# Shaping a minibinder against a bacterial carbonic anhydrase

Target, a bacterial carbonic anhydrase: MANIHLTRTSWNQERPHTLVIACSDGRLQENLDDFLEHGLGITHYDRLYAPGGGGALVSSGVELLRPDQYRRECRFLLAAHGIQDLYLIFHGPAEDGPEEAVCGDYRRKLPRATLAGLRQRQAQDADELKGVDWGTAVRVHTYRCEVTGDDRIQFVEL

Starting minibinder, 63 residues: GSFLKKIFSFFKRKLKKSDKSKTPKGKEVLHKAKRVAEDIDPDNPETRKALMILIIEFIKLLS

Folding the sequences together gives this model.
């Protein structure tokens, strides 16, 4: 007897016009879904998850070539699906947040940076990505998912 | 810094002075070089690989 799971939701064949690139860190998935749906009104979107989120799209001394591939995938989706809004999501602790929330991708790229240094680098990476020619007239939005000192989550525009 | 970093800096400077720096490929390689230079960690083997890859790209563009 085959095991079949029929979902309670129907297929929505309308293509979304929003692409979300966020960190692969699964500890933040429910918070990201909350932000997208309840903060931005977005419930139907393409997704491309990678370690570092938006940081996966920027070259570094540790990850030189990875961004070429992720930018290629991003550009493909932007064109093929008529994406109008691109969300590039980073993550880490707020200024008062716990060390455990530090993004592993950024720590391995900047192993001796202070928390302030890591946060500044994410802001710099976000600025670079807003200046990229994506090949389409897409609106680029950059946010950081931040864990606060009281273990709450806030999304802050970069 | 290290011998590898010195070779990297030499070829980066040479490419910046070349008319090849104005081409789309030259601009891409110089941008990557800037990012690698900001993140140099001599104890990280990935940094050494990135420097070597970019040195090869510099030489290809200048040849």
């Amino acid at each position: 007897m085959a095991n079949i799971h029929l979902t309670r939701t129907s297929w929505n064949q309308e293509r979304p016009h929003t692409l979300v690139i966020a960190c692969s860190d699964g500890r933040l998935q429910e918070n990201l879904d909350d932000f997208l749906e309840h903060g931005l009104g977005i419930t139907h979107y393409d997704r491309l998850y990678a370690p570092g989120g938006g940081g996966a799209l920027v070259s570094s001394g540790v990850e030189l070539l990875r961004p070429d591939q992720y930018r290629r995938e991003c550009r493909f989706l932007l064109a093929a699906h008529g994406i109008q809004d691109l969300y590039l999501i980073f993550h880490g602790p707020a200024e008062d947040g716990p060390e455990e929330a530090v993004c592993g991708d950024y720590r391995r790229k900047l192993p001796r940076a202070t928390l302030a240094g890591l946060r500044q680098r994410q802001a710099q990476d976000a600025d670079e990505l807003k200046g990229v020619d994506w090949g389409t007239a897409v609106r680029v939005h950059t946010y950081r998912c931040e864990v606060t000192g009281d273990d709450r989550i806030q999304f802050v525009e970069l | 810094g290290s011998f590898l970093k010195k070779i990297f800096s030499f070829f980066k400077r040479k490419l910046k002075k070349s008319d090849k720096s104005k081409t789309p490929k030259g601009k891409e390689v110089l941008h990557k070089a800037k990012r690698v230079a900001e993140d140099i960690d001599p104890d990280n083997p990935e940094t050494r690989k990135a420097l070597m890859i970019l040195i090869i790209e510099f030489i290809k563009l200048l040849s």

The site centres on a target loop running from V58 to L64, with charged D68, R121, D125 and E128 nearby. On the binder's helix 2, K32, R35 and D39 form salt bridges and touch that loop, while H31 hydrogen-bonds to target E128. On helix 3, T47 hydrogen-bonds to target G61, and A50, I53 and L54 gather around target L64. Every binder residue named here is numbered 57 or lower, and every target residue 58 or higher.

All structures and binding outcomes below are computed predictions, with no assay behind them. Each trial makes its swaps in the incumbent, the best design so far.

## The charged face of helix 2

Does R35N/L54I help or hurt predicted binding? It hurts. Binder R35 rests against target S59 and forms salt bridges with D125 and E128, which neutral asparagine cannot do. L54I reshapes a side chain lying against target L64. The variant has no reliable placement, so either swap could be responsible, and the starting design stays.

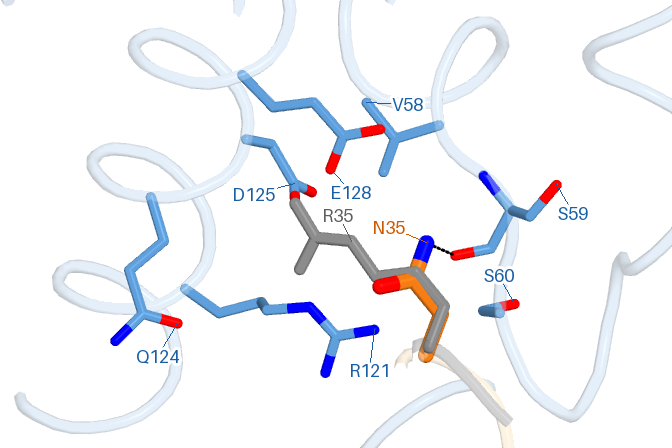
R35N near target S59, D125 and E128, with the old side chain gray, the new one orange and target residues blue. Only one of the repeated predictions is pictured each time, with dashes for its possible hydrogen bonds; the text counts only contacts that most of the models share.

Is any binding penalty predicted from E28R/R35A/E46H? Yes, a penalty. E28R removes a negative charge near target D68, which looks attractive on paper. But alanine cannot keep R35's salt bridges, and E46H alters a helix 3 contact with target V62. The modelled complex is too uncertain to separate these effects.

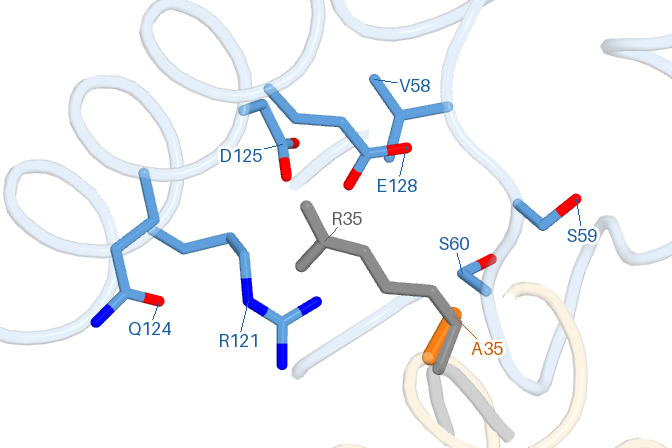
R35A beside target S59, R121, D125 and E128.

Would E28D/D39I/D41E help or hurt the modelled interaction? It would hurt badly. Binder D39 pairs with target R121 and hydrogen-bonds to the backbone of G61, and isoleucine can do neither. The other swaps preserve charge, near target D68 and at the fringe of P111 and R112. That makes D39I the natural suspect, though there is no dependable structure to confirm it.

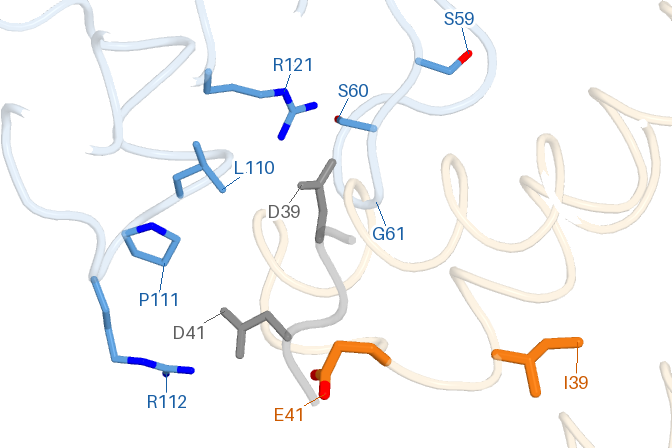
D39I and D41E, laid onto the earlier design's pose, near target G61, P111, R112 and R121.

## Around target G61 and L64

Does F8H/T47H/A50T help or hurt? It hurts predicted binding. Binder F8, on helix 1, has no lasting target contact, whereas T47 bonds to the G61 backbone and A50 sits against L64. Larger side chains may fit poorly so close to the target loop, but their positions cannot be predicted reliably here.

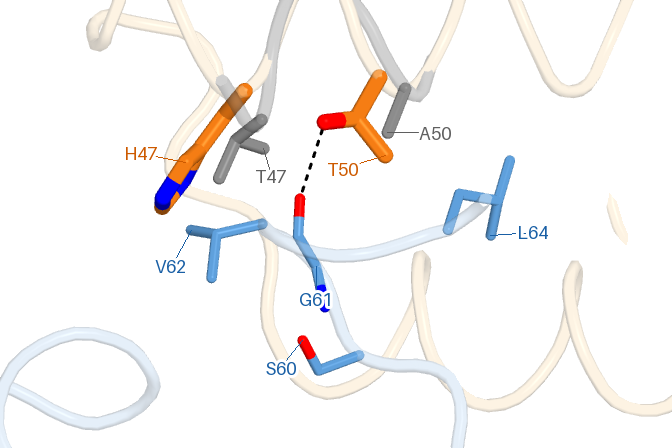
A50T and T47H beside target G61, V62 and L64.

Does N44Q/I53L/L54Q carry a binding penalty? Yes, in the prediction. Binder N44, in the loop between helices 2 and 3, only grazes target V62 and R108. I53 and L54 both cover target L64, so polar glutamine plausibly spoils a greasy patch. With no trustworthy pose, that remains an inference.

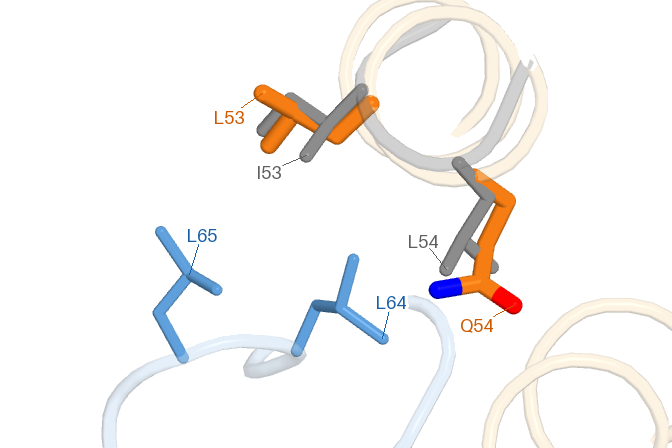
I53L and L54Q next to target L64 and L65.

Would D39S/A50E help or hurt the interaction? It is predicted to hurt greatly. Serine lacks the charge that pairs D39 with target R121, and glutamate brings a charge to where alanine meets hydrophobic L64. Both are plausible costs, and the variant finds no convincing position on the target.

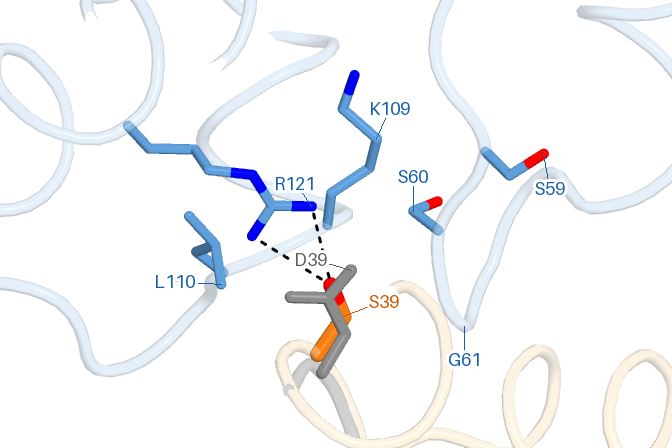
D39S near target S60, G61 and R121.

## The connecting loop and its neighbours

Does E38Q/N44I help or hurt predicted binding? It helps, and this design becomes the incumbent. Where N44 only brushed the target, I44 nestles against V62 and P111, nonpolar partners that suit its hydrocarbon side chain. On helix 2, E38 had no steady partner and Q38 just reaches target Q124. Binder D43 also gains a salt bridge with target R112. The loop contacts offer the likelier explanation, although neither swap is tested alone.

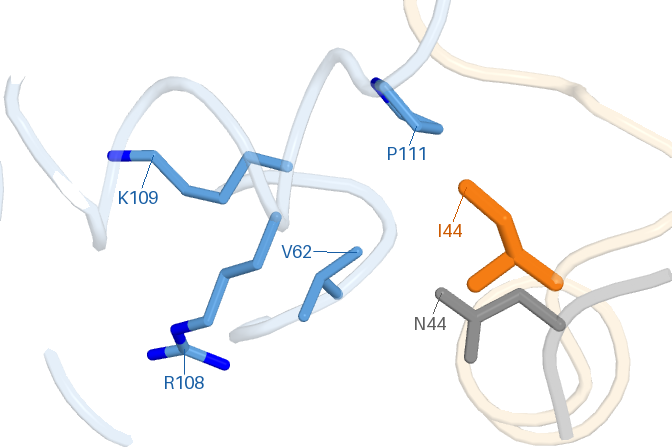
N44I beside target V62, R108 and P111.

Is there a binding penalty from H31R/R35N? None; the prediction is a bonus, and both swaps carry forward. Binder R31 still leans on target E128 but loses histidine's hydrogen bond. N35 trades arginine's salt bridges and its bond to Q124 for hydrogen bonds to E128 and the S59 backbone, and no longer holds a positive charge near target R121. Binder D39 also gains contact with L110. R35N was part of the losing first trial, so the changes accompanying it evidently matter.

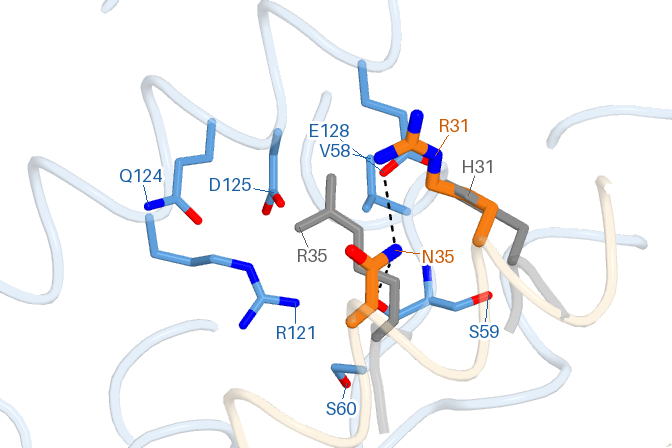
R35N and H31R near target S59, R121 and E128.

Would N35K/Q38W/I44W help or hurt the modelled interaction? It would hurt severely. Lysine replaces the asparagine bonded to target S59 and E128. Bulky tryptophans replace Q38, lightly touching R121 and Q124, and I44, fitted against V62 and P111. Crowding is a reasonable guess, but no credible complex emerges to show it.

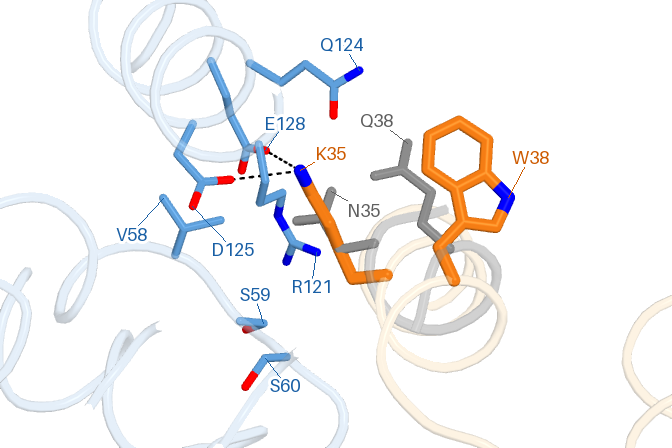
N35K and Q38W beside target S59, R121, Q124 and E128.

Does I44G/E46R help or hurt? It hurts predicted binding a great deal. Glycine gives up I44's packing with target V62 and P111. R46 keeps contact with V62, adding a bond to its backbone and a salt bridge to E63, but sits near positive R108. Elsewhere, binder I40 gains contacts, while the D43 bridge to R112, the D39 contact with L110 and T47's backbone bond to G61 disappear. New contacts apparently cannot repay a disturbed loop.

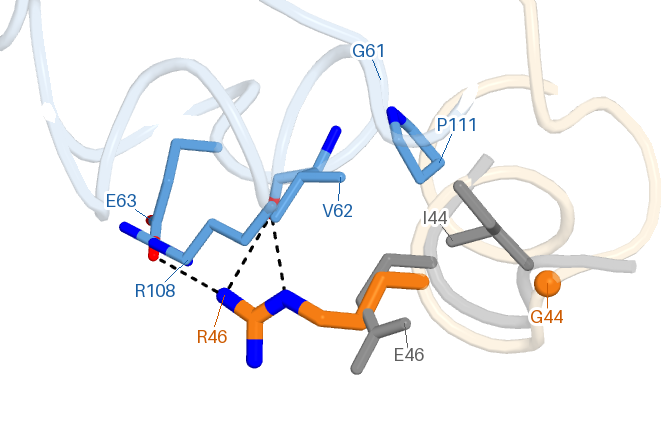
E46R and I44G near target V62, E63, R108 and P111.

## Helix 3 and the flanking polar contacts

Is any binding penalty predicted from F10K/I56K/E57F? None; it brings a gain and becomes the incumbent. Binder E57 had no steady contact, but F57 lies against target L65, extending the hydrophobic patch beside L64. Positions 10 and 56 stay out of the interface. Binder K32 gains hydrogen bonds to S59 and the L64 backbone, D39 shifts its packing from L110 to G61, and I44 loses V62. The phenylalanine is the most direct explanation, though the lysines may contribute.

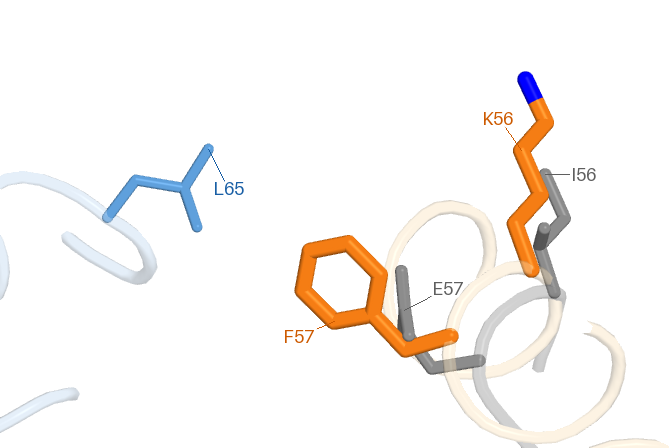
E57F and I56K with target L65.

Would T47H/A50T/L54I help or hurt the interaction? The prediction is that it would hurt a lot. All three positions keep their packing around target G61 and L64, and T50 adds a hydrogen bond to the G61 backbone. Binder R31 even gains a salt bridge to E128. However, N35 loses its bond to S59, D39 moves from G61 to L110, and D43 loses R112. The added bulk may shift how the whole binder sits.

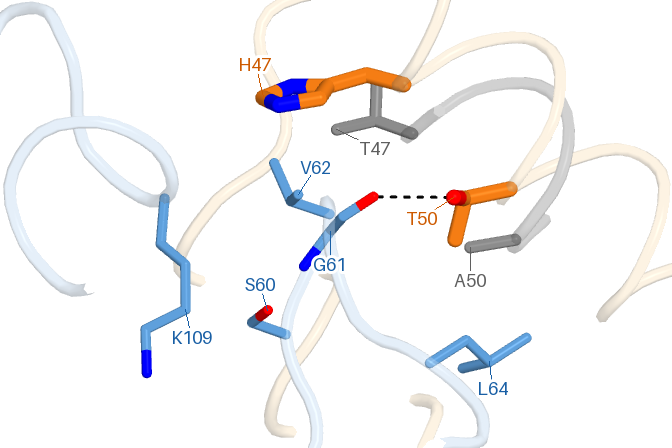
A50T and T47H near target G61, L64 and K109.

Does R31H/A50T help or hurt predicted binding? It hurts. Histidine regains its hydrogen bond to target E128, and threonine adds one to G61 while keeping alanine's packing partners. The only loss is binder K32's packing against S59, so the contacts explain this result poorly. More hydrogen bonds need not mean a better design.

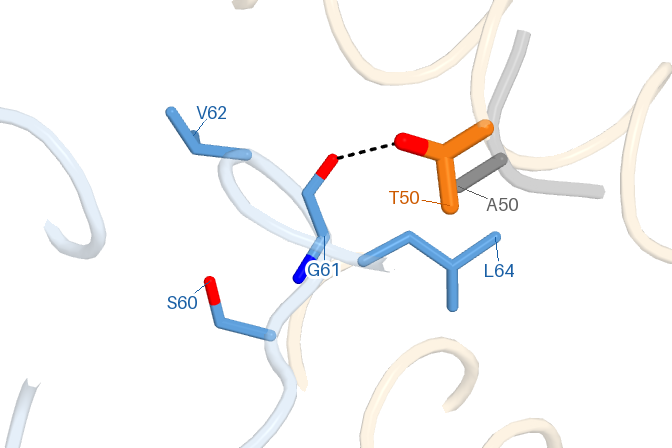
A50T beside target G61 and L64.

Does N35T/D43W bring a binding penalty? Yes, a large one is predicted. Shorter, branched threonine may be unable to span target S59 and E128 as N35 does, and tryptophan cannot replace D43's salt bridge to R112. The variant's placement is too doubtful to read new contacts from it.

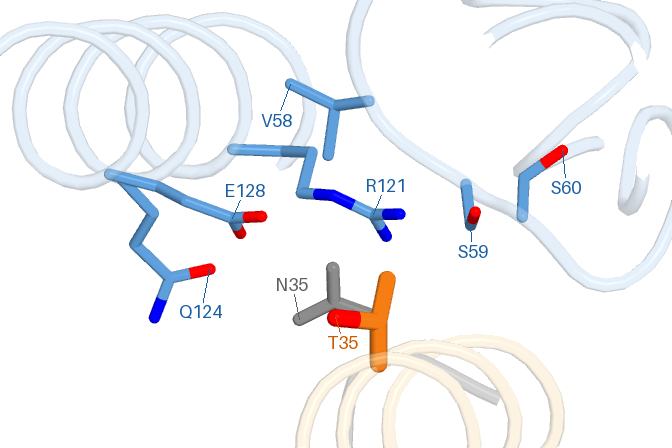
N35T near target S59, Q124 and E128.

Would T47H/A50T alone help or hurt the modelled interaction? It would hurt. H47 still touches target G61, and T50 again bonds to its backbone, but N35 loses its bond to S59, D39 its packing on G61 and D43 its bridge to R112. The setback is smaller than with L54I included, which suggests that position 54 prefers leucine, even though both isomers touch L64.

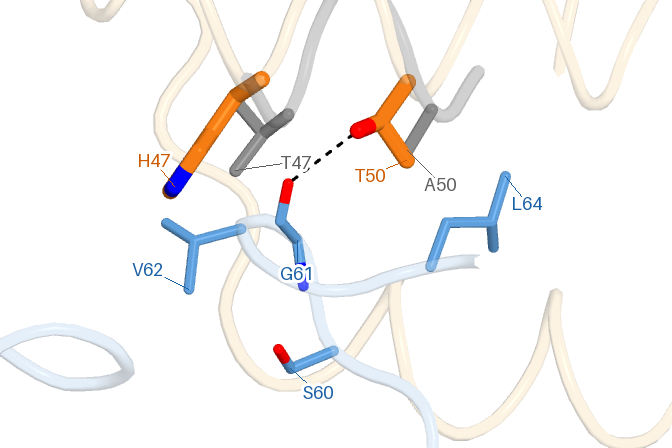
A50T and T47H along target S60, G61, V62 and L64.

## Where both helices meet the target loop

Does K32S/D39L help or hurt? It sharply hurts predicted binding. Binder K32 hydrogen-bonds to target S59 and the L64 backbone and pairs with D68, while D39 links G61 and R121. Serine lacks lysine's reach and charge, and leucine has roughly aspartate's shape without its polarity. Two anchors are probably lost together, and no reliable pose remains.

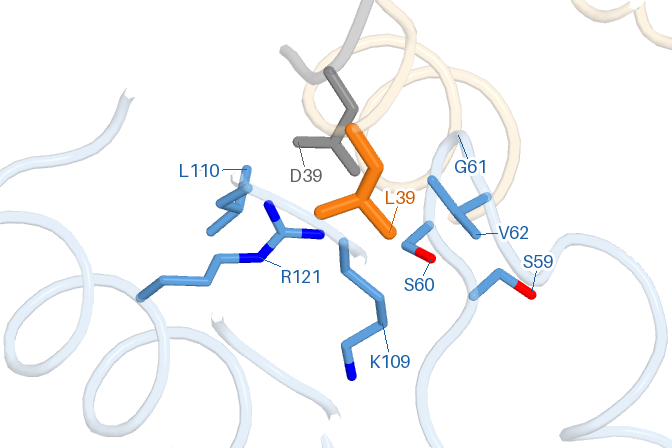
D39L, laid onto the earlier design's pose, near target G61, L110 and R121.

Is a binding penalty expected from R31H/T47H/A50T? Yes, a heavy one. Each new side chain keeps its predecessor's packing and adds a hydrogen bond: H31 to target E128, H47 to the K109 backbone and T50 to the G61 backbone. Yet N35, D39 and D43 suffer the same losses as with T47H/A50T. This design fares worse than either T47H/A50T or R31H/A50T, which argues for both R31 and T47 in this setting.

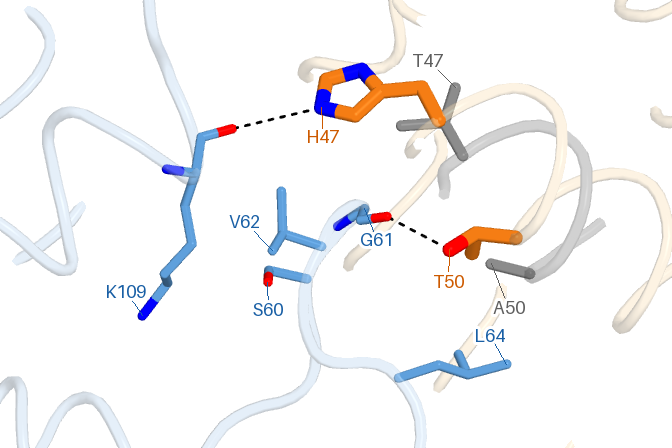
A50T and T47H beside target G61, V62, L64 and K109.

Would V36I/D39E help or hurt the interaction? It would hurt, by prediction. Each swap adds just one carbon. Binder I36 touches target S60 as well as G61, and E39 retains the G61 hydrogen bond and R121 salt bridge. But N35 loses its bond to S59, D43 its bridge to R112 and T47 its packing on G61. The spacing here appears to matter as much as the chemistry.

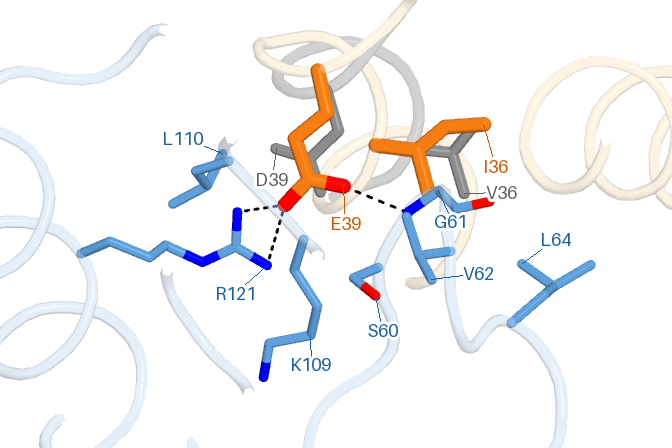
D39E and V36I near target S60, G61, L110 and R121.

Does K32R/A50K help or hurt predicted binding? It hurts greatly. Arginine keeps the charge facing target D68, but its broad tip may not reproduce K32's bonds to S59 and L64. A50K puts a long, charged side chain where a methyl group meets G61 and L64. Without a dependable complex, the blame cannot be divided.

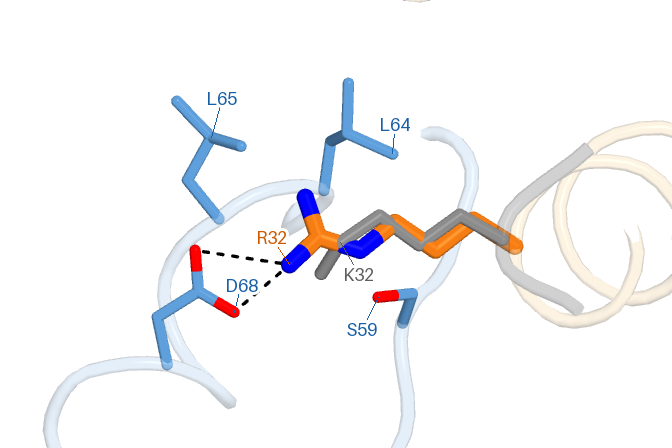
K32R beside target S59, L64, L65 and D68.

## What this target wants

The best design overall is the incumbent carrying F10K/H31R/R35N/E38Q/N44I/I56K/E57F. It is predicted to bind far better than the start, and its interface is modelled with confidence.

Its sequence: GSFLKKIFSKFKRKLKKSDKSKTPKGKEVLRKAKNVAQDIDPDIPETRKALMILIKFFIKLLS

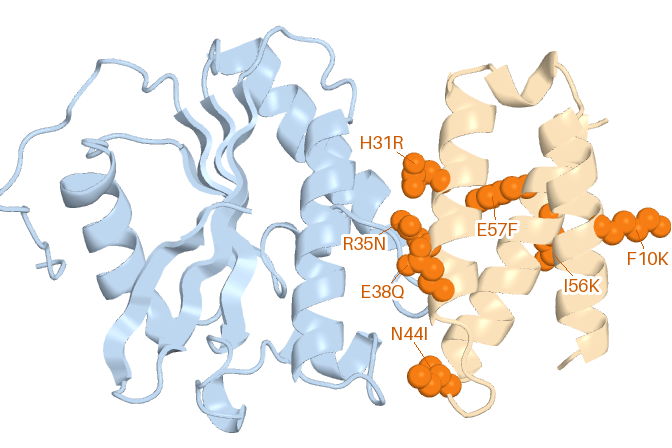
The whole final complex, with the target pale blue, the binder pale orange and side chains that differ from the start as orange spheres.

On binder helix 2, the predictions favor precisely sized polar side chains: lysine at 32 for target D68 and the loop, asparagine at 35 for S59 and E128, and aspartate at 39 for G61 and R121. Arginine at 31 rests on E128, and glutamine at 38 hydrogen-bonds to Q124 in the final model.

In the connecting loop, they favor isoleucine at 44 against target P111, with aspartates at 41 and 43 facing R112. Next to target G61, they favor compact V36, T47 and A50. Further along helix 3, hydrophobic I53, L54 and F57 cover target L64 and L65.

The predictions argue against replacing K32 or D39, even with the same charge, enlarging positions 47 and 50, changing L54, or putting glycine or tryptophan in the connecting loop. Because the swaps come in groups, these are patterns more than proofs about single residues. Above all, avoid gaining one local hydrogen bond at the expense of contacts across the rest of the interface.